The target is TlpA, a thiol:disulfide interchange protein from Novosphingobium.

Target sequence: MPTAQGKLDRSHKGEPMPVIALSDPSGESLDLTSLKGKPVLVNLWATWCAPCVEELPTLNTLIGREDDLGVTVLPISQDAGQSGKVVEILRRRKLDNIEPWIDEQADLSFQYGGNLPVTILFDAKGKEVWRWTGGNDWTSAEALKLIAEAKG

Starting binder, the first reference: PFFRFLNGEDYERYLELREDYELAARRVVRSFRRLQREGAGDDGLSQFYRQRYRHKFGEFLERRQELLDFLRRQ

In silico complex, binder last:
């Protein structure tokens, strides 16, 4: 499992969740802002990003615990036009809780920087609590404390 | 019974496929229960949980087919 090797940044606290649409491989759309009403942990990853792929198992585990944690966990691939690769790596790595949502316009990479992975916590009102750049073990006690900040 | 006489790689492969199938079935149930708890209405969260359920059901069908294909070859 990866260790915490990233940087916490609280300087954007209160910034709104971006208005963007995600696609799945079947062509269905999901507006990111439609997830307001509950805290959301957004994770930006890509199949070509080794530290992203290394941390995905911890996010897969976290998704299985969403109900207890009171948070929606949403890994979003930055692999525009590459849904086959996204599905393949999730299947090969047995990351069955992770859905293949894709930012086809790479809007999130432009907004949050291109140094993947990037993880952003939004509160229930869709306001940023913090962002984290770099890998992490998202099941660690430290990560869970950070995620709990969205509740209050 | 019959599988005890097919030791080695084939038996290990069967166990892996069976486990994958059973886990996928549990994920379908878990995703459906989440939808029932959080999916009242036509809001974005309801759509999100419905999409997740559909995805898990599709994965379950794929794991089921892989297991059936393996058993057909035996």
């Amino acid at each position: 499992m990866p260790t915490a090797q990233g940087k916490l940044d609280r300087s954007h606290k209160g910034e709104p969740m971006p208005v963007i649409a995600l696609s799945d491989p079947s062509g269905e759309s999901l507006d990111l802002t439609s997830l307001k009403g509950k805290p959301v942990l957004v994770n930006l990853w890509a199949t070509w990003c080794a530290p992203c792929v290394e941390e995905l198992p911890t996010l897969n585990t976290l998704i299985g615990r969403e109900d207890d944690l009171g948070v929606t966990v949403l890994p979003i691939s930055q692999d525009a036009g590459q849904s086959g690769k996204v599905v393949e790596i999730l299947r090969r790595r047995k990351l069955d809780n992770i859905e293949p949502w894709i930012d086809e316009q790479a809007d999130l990479s432009f907004q949050y920087g291109g140094n993947l992975p990037v993880t952003i916590l939004f509160d229930a009102k869709g306001k940023e609590v913090w962002r984290w750049t770099g890998g992490n073990d998202w099941t660690s006690a430290e990560a869970l404390k950070l995620i709990a900040e969205a509740k209050g | 019974p019959f599988f005890r006489f097919l030791n080695g790689e084939d038996y290990e492969r069967y166990l892996e496929l069976r486990e994958d199938y059973e886990l996928a079935a549990r994920r379908v149930v878990r995703s459906f229960r989440r939808l029932q708890r959080e999916g009242a209405g036509d809001d974005g969260l309801s759509q999100f949980y419905r999409q997740r359920y559909r995805h898990k059901f599709g994965e379950f069908l794929e794991r089921r087919q892989e297991l059936l294909d393996f058993l057909r070859r035996q």

Every effect on binding described here, like every structure, comes from computational prediction and not from a laboratory measurement.

### E66D

Would you label the E66D variant a gain, a loss or neutral for binding? A loss, in the prediction, so the starting design remains the reference.

E66 sits near the end of the binder's second helix, where its negative charge forms a salt bridge with the target's R91. Aspartate carries the same charge on a shorter side chain. The model does not place the variant reliably, so what D66 touches cannot be read. A plausible reason for the loss is reach: the charge is still there, but the shorter side chain may not bring it close enough to R91.

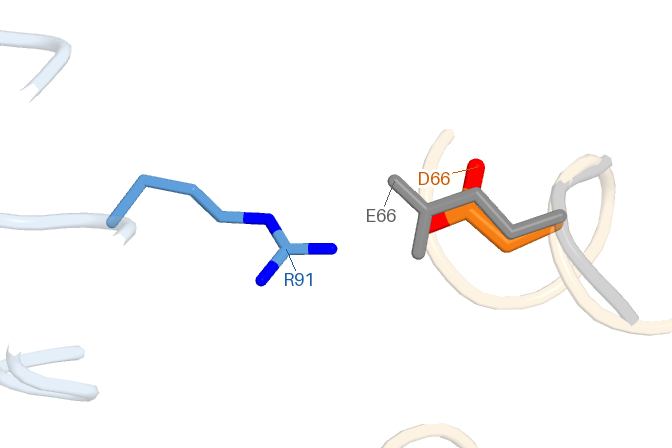
Close-up of E66D laid onto the earlier design's pose, with the old side chain in gray, the new one in orange and the target's R91 in blue. Each close-up shows one of several predicted models, with close polar atoms joined by dashes; a bond that most other predictions lack is treated as absent in the text.

### G44Y + F48I + R54H

What does G44Y + F48I + R54H do to the strength of the complex? It is predicted to weaken it, and the reference stays as it was.

All three positions are in helix 2. In the reference, G44 only just reaches the target's S34, F48 lies against L30, L35, T72 and L74, and R54 forms a salt bridge with E28. No trustworthy placement comes out for the variant, so the new contacts are unknown and the loss cannot be divided among the three. One likely contributor is R54H, since histidine is mostly uncharged at neutral pH and should pair less well with the acidic E28.

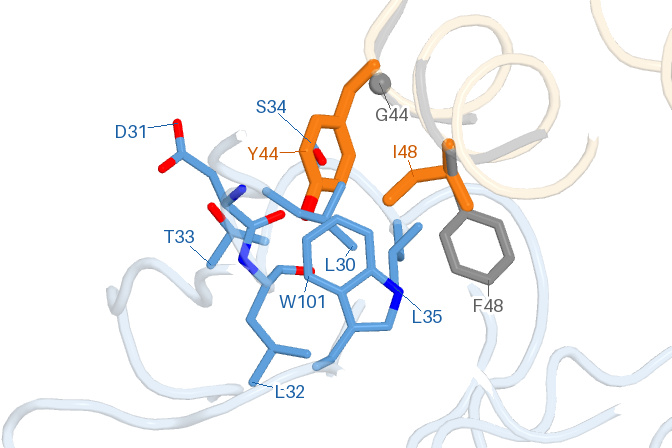
Close-up of G44Y and F48I laid onto the earlier design's pose, with the target's L30 to L35 and W101.

### L45F + R54A + E59G

Stronger or weaker: which word fits the predicted binding of the L45F + R54A + E59G variant? Weaker, and the reference is unchanged.

These are helix 2 positions again. L45 rests against the target's L35, R54 pairs with E28, and E59 makes only marginal contact with D96. The variant's pose is too uncertain to show what replaces these contacts. Alanine has no charge to offer E28, which probably costs something, but nothing here separates that from the effects of L45F and E59G.

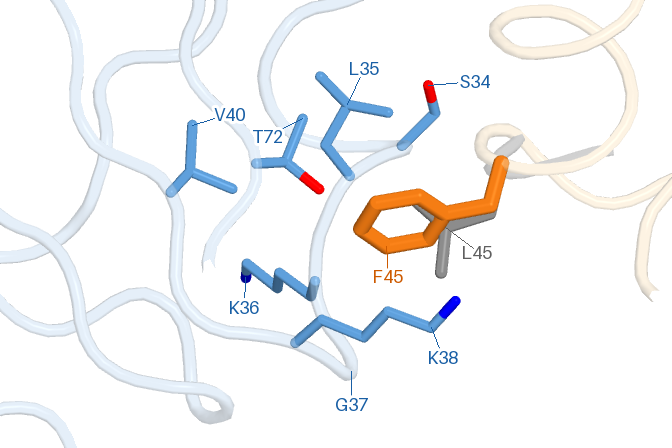
Close-up of L45F, with the target's S34 to K38, V40 and T72.

### L45W

What is your best estimate: does L45W strengthen, weaken or preserve binding to the target? It strengthens it, by a large predicted margin, and this variant becomes the new reference.

L45 touched only the target's L35. W45 lies against L35, K38, V40 and T72, and its side chain also hydrogen-bonds to the backbone of L35 and K36. The likely reason is that tryptophan combines a broad aromatic surface with the ability to hydrogen-bond, and leucine has neither. Neighbors shift too. The binder's D20 gains a salt bridge with R91 and F48 gains contact with W101, while F48 leaves L35 and L74, and R27 loses its hydrogen bond to N97.

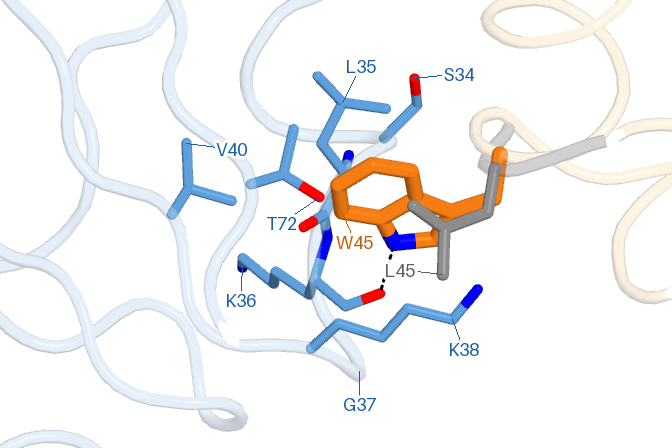
Close-up of L45W, with the target's S34 to K38, V40 and T72.

### W45L + Q47R + Q51H

Is the W45L + Q47R + Q51H variant a gain, a loss or neutral for binding? A loss, and a large one by prediction. The reference keeps W45, Q47 and Q51.

W45L undoes the previous substitution, giving up the contacts just described. Q47, also in helix 2, hydrogen-bonds to the backbone of the target's S29 and rests against L30. Q51, one turn further along, hydrogen-bonds to D24 and touches E28 and W101. The variant has no dependable pose. Losing the tryptophan probably explains much of the drop, given what L45W brought alone, but the shares of Q47R and Q51H stay unknown.

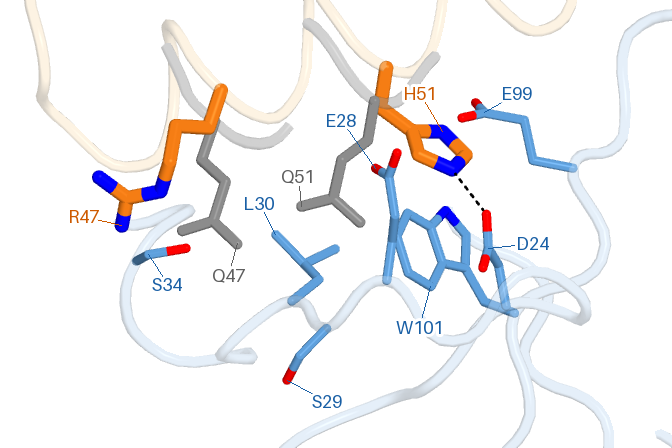
Close-up of Q47R and Q51H, with the target's D24, E28, S29, L30, S34, E99 and W101.

### Q51H

What does Q51H, on its own, do to the strength of the complex? The prediction is that it weakens it, so Q51 stays in the reference.

The contacts at this position do not show why. H51 keeps the hydrogen bond to the target's D24 and the contact with W101, adds a hydrogen bond to E99, and gives up only E28. The losses lie elsewhere: D20 no longer pairs with R91, and F48 no longer touches L30 or W101. Those shifts may matter more than the new side chain's own contacts, though that is only an inference.

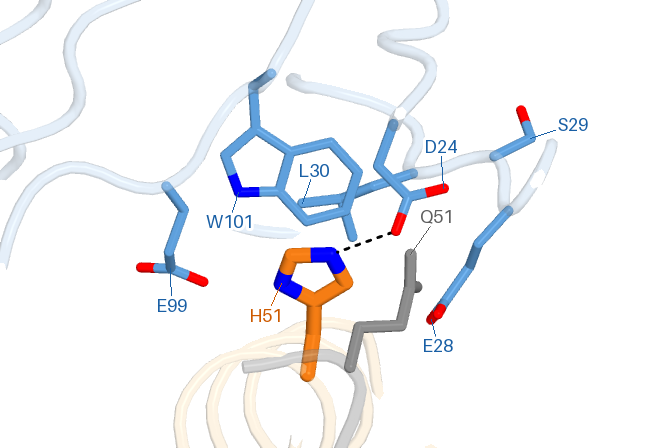
Close-up of Q51H, with the target's D24, E28, S29, L30, E99 and W101.

### E38W + F48M + K56I

Which word suits the predicted binding of the E38W + F48M + K56I variant, stronger or weaker? Weaker, by a wide margin, and the reference carries on unaltered.

E38, in helix 1, forms a salt bridge with the target's K38. In helix 2, F48 touches L30, T72 and W101, while K56 pairs with E99 and hydrogen-bonds to the backbone of D96. The model gives no pose firm enough to show the replacements' contacts. Tryptophan has no charge with which to hold K38, a probable part of the cost, but the three substitutions cannot be told apart.

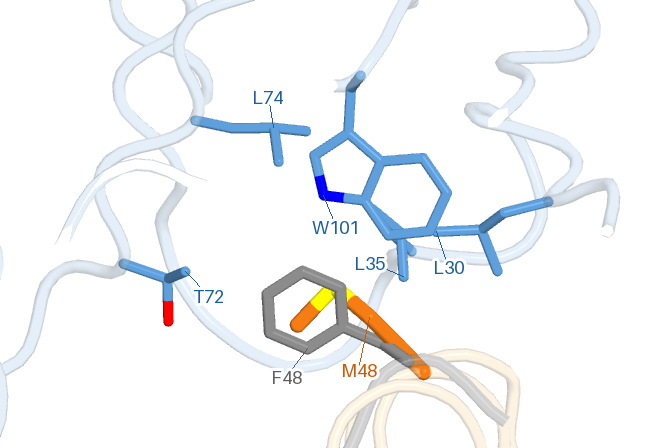
Close-up of F48M, with the target's L30, L35, T72, L74 and W101.

### Q51H + R52N + R54S

Would you estimate that Q51H + R52N + R54S strengthens, weakens or preserves binding? It weakens it, by this computed estimate, and heavily. The reference does not change.

This time the contacts can be read. H51 behaves as it did alone, bonding to the target's D24 and E99. N52 still hydrogen-bonds to E99 but loses R52's salt bridge with E66. S54 has no lasting contact, where R54 paired with D24 and E28 and hydrogen-bonded to S26. Q51H alone gave a smaller loss, so the extra damage probably comes from removing two positive charges that face acidic residues. How it splits between R52N and R54S is open.

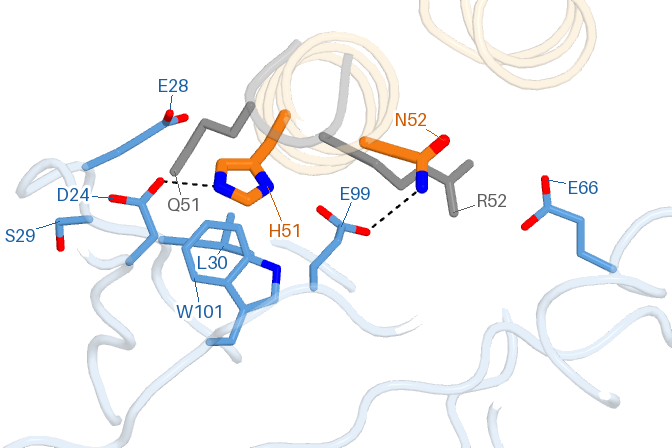
Close-up of Q51H and R52N, with the target's D24, E28, S29, L30, E66, E99 and W101.

### F48L

Gain, loss or neutral: how would you label the F48L variant? A loss, predicted to be large, so F48 remains in the reference.

F48 touches the target's L30, T72 and W101. L48 keeps W101 and picks up L35, but lets go of L30 and T72. Around it, R52 gains a salt bridge with E99 and a hydrogen bond to the backbone of V73, while D20 loses its salt bridge with R91. Leucine is smaller than phenylalanine and lacks the aromatic ring, yet this exchange of contacts does not account for so large a drop.

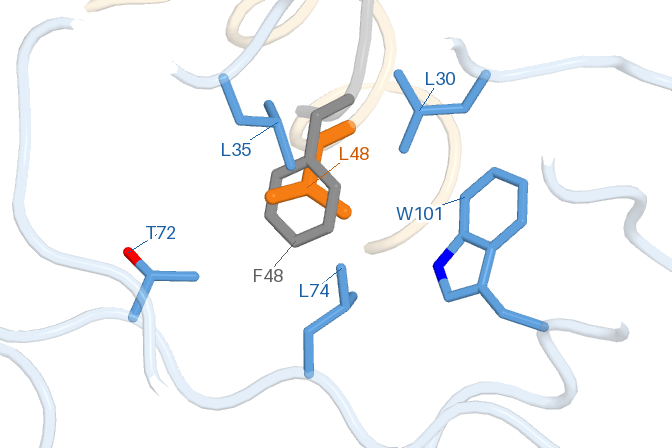
Close-up of F48L, with the target's L30, L35, T72, L74 and W101.

### Q51H + K56H + E59M

What does Q51H + K56H + E59M do to the strength of the complex? It is predicted to strengthen it, a plain improvement, and this variant becomes the new reference.

H51 makes the same contacts with the target's D24, E99 and W101 as before. H56 gives up K56's salt bridge with E99 and its hydrogen bond to the backbone of D96, and rests against N97 instead. M59 touches R91 and D96, where E59 had only grazed D96. Nearby, R27 exchanges its contacts with D96 for a hydrogen bond to N97. Since Q51H alone was a loss, the gain must depend on its companions. M59's long, uncharged side chain may help beside D96, but K56H and E59M are not tested apart.

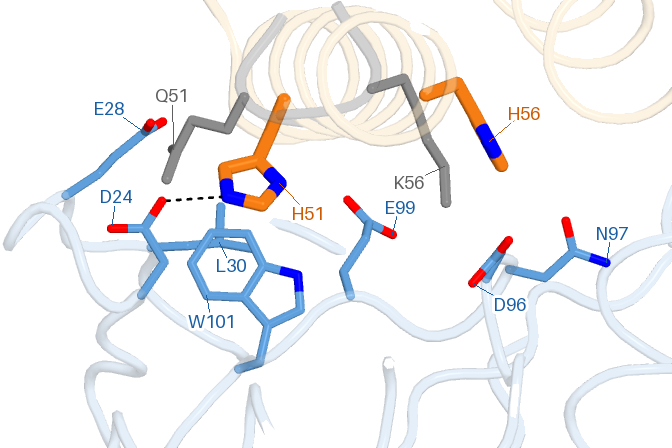
Close-up of Q51H and K56H, with the target's D24, E28, L30, D96, N97, E99 and W101.

### F48L on the current reference

With W45, H51, H56 and M59 in place, does F48L make predicted binding stronger or weaker? Neither; it comes out about equal, and the reference keeps F48.

In this setting F48 touches the target's L35 and T72, while L48 touches L35 and W101. R52 also gains a hydrogen bond to the backbone of V73. Leucine still offers a nonpolar surface, which may be enough here. The same substitution was a large loss on the previous reference, so its effect depends on the surroundings, and the contacts do not show clearly why.

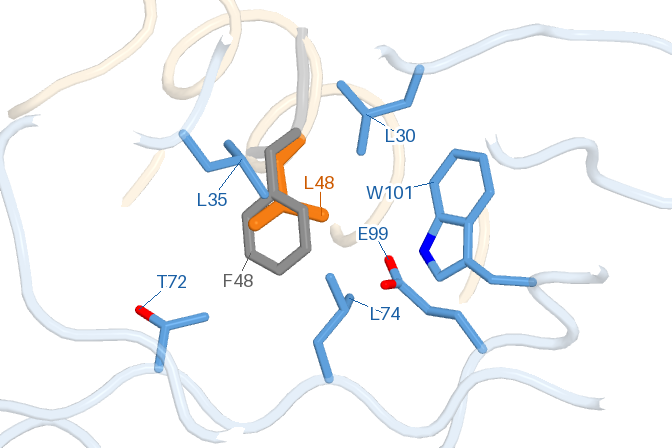
Close-up of F48L, with the target's L30, L35, T72, L74, E99 and W101.

### F5L + Y11R + F48L

What would you estimate for F5L + Y11R + F48L: does it strengthen, weaken or preserve binding? It preserves it, by this predicted estimate, and the reference is kept.

F5 lies in the loop before helix 1 and Y11 is in helix 1. Neither has a lasting contact with the target, before or after the change. L48 again touches L35 and W101. Two substitutions away from the interface would be expected to do little to it directly, and the result matches that of F48L alone.

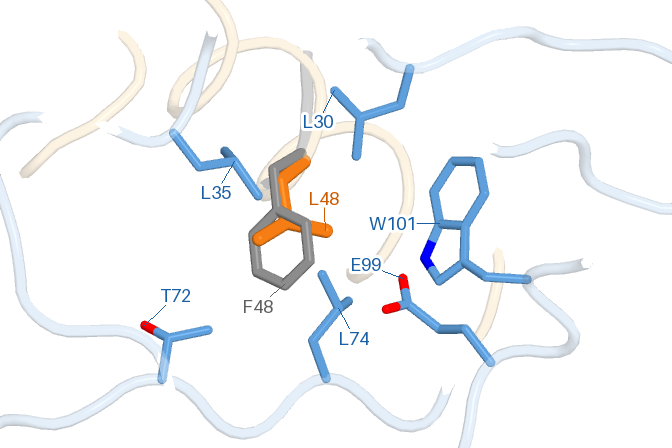
Close-up of F48L within this variant, with the target's L30, L35, T72, L74, E99 and W101.

### D20V + F48H + R52K

Does the D20V + F48H + R52K variant count as a gain, a loss or neutral? Neutral, in the prediction, so the reference stands.

D20, in helix 1, forms a salt bridge with the target's K94; V20 still touches K94 but cannot pair with it. H48 keeps T72 and loses L35. K52 reproduces all of R52's contacts, including salt bridges with E66 and E99, presumably because lysine keeps the positive charge. Only the sum is known to be neutral, so a small cost at one position could be hidden by a small benefit at another.

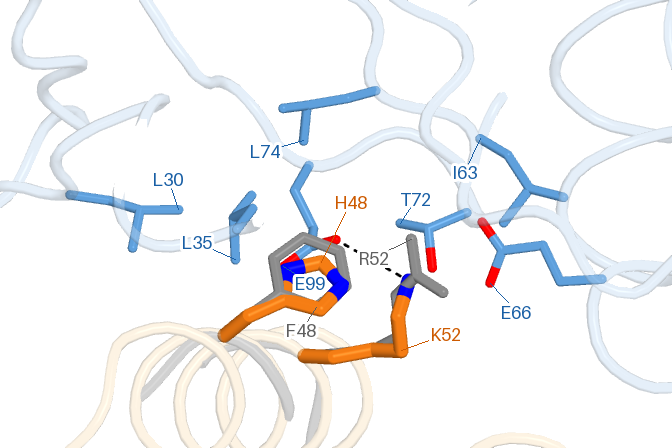
Close-up of F48H and R52K, with the target's L30, L35, I63, E66, T72, L74 and E99.

### Y21W

What does Y21W do to the strength of the complex? Nothing notable is predicted, and the reference does not move.

Y21 is in helix 1, but it makes no lasting contact with the target, and neither does W21. A larger aromatic side chain probably adds little where there is no target surface for it to meet.

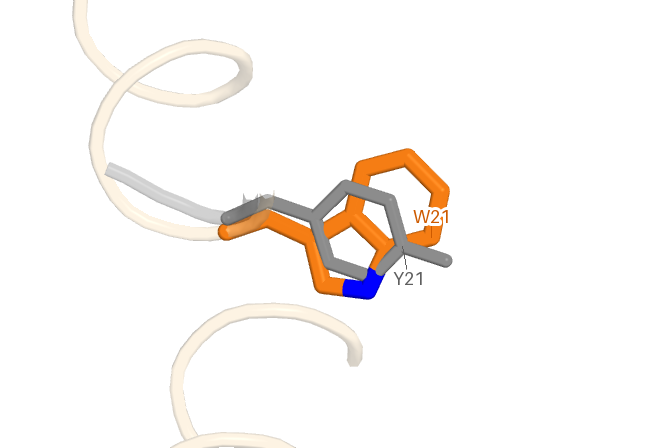
Close-up of Y21W, where no target residue is near enough to be drawn.

### G44A + M59Y + R63V

Pick the word for the predicted binding of G44A + M59Y + R63V: stronger or weaker? Weaker, and the reference is retained.

All three are in helix 2. A44 settles against the target's S34, a modest contact. Y59 keeps D96 but loses R91. V63 touches nothing, where R63 had a salt bridge with D96 and a hydrogen bond to the backbone of R91. Valine's lack of charge is a likely source of the loss, though G44A and M59Y may share in it.

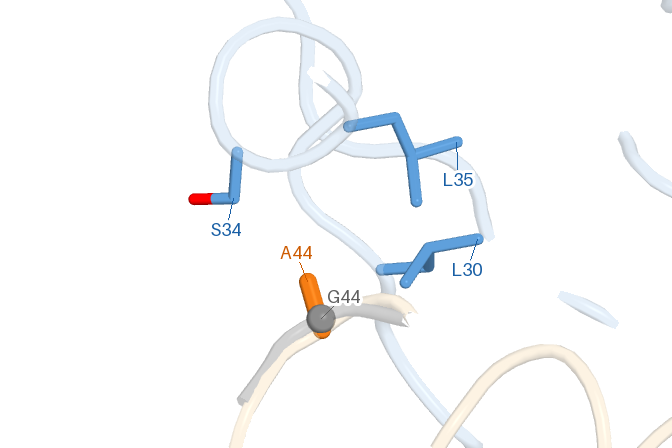
Close-up of G44A, with the target's L30, S34 and L35.

### G58E

Is G58E likely to strengthen, weaken or preserve binding to the target? It preserves it, by this modelled estimate, and the reference remains in place.

G58 is in helix 2, yet neither the glycine nor the glutamate has a lasting contact with the target. A new charge with no partner within reach would be expected to change little.

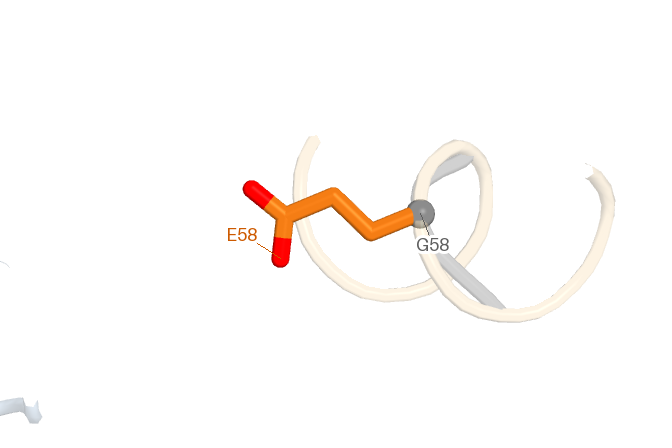
Close-up of G58E, where no target residue is near enough to be drawn.

### The best design

The best design is the reference set by Q51H + K56H + E59M, which also carries L45W. Its binding is predicted to be much stronger than the starting design's.

Final binder: PFFRFLNGEDYERYLELREDYELAARRVVRSFRRLQREGAGDDGWSQFYRHRYRHHFGMFLERRQELLDFLRRQ

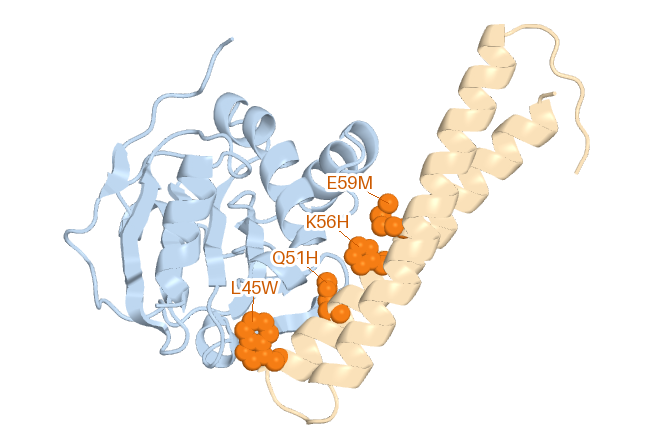
The whole final complex, with the target in pale blue, the binder in pale orange and the side chains that differ from the start (W45, H51, H56 and M59) as orange spheres.

### What this target wants from a binder

The clearest lesson is at position 45. The predictions favor a large aromatic side chain that can also hydrogen-bond, set against the target's L35, K38, V40 and T72. Tryptophan gave a large gain alone, and both variants with another residue there lost, though in company.

Next comes charge. The target shows acidic residues (D24, E28, E66, D67, D96, E99) to helix 2 and part of helix 1, and the predictions favor positive side chains facing them. At 52, lysine was tolerated in a neutral combination, while asparagine appeared in a heavy loss. At 54, every uncharged or mostly uncharged replacement came with a loss, always alongside other changes. R63 probably belongs here too. R34 and R37 pair with D67 but were never varied.

The basic residues call for the reverse. E66 suits R91, and even the shorter aspartate was a predicted loss. E38 suits K38, on weaker evidence. D20 pairs with K94, yet its loss was absorbed within a neutral set.

Some positions depend on context. Histidine at 51 was a loss alone and part of a gain beside H56 and M59. Leucine at 48 was costly on one reference and harmless on the next. Such substitutions are worth testing again whenever the surroundings change.

What the predictions advise against is shrinking W45 or stripping charge from the arginines that face acidic residues. They also suggest expecting little from positions 5, 11, 21 and 58, which do not touch the target.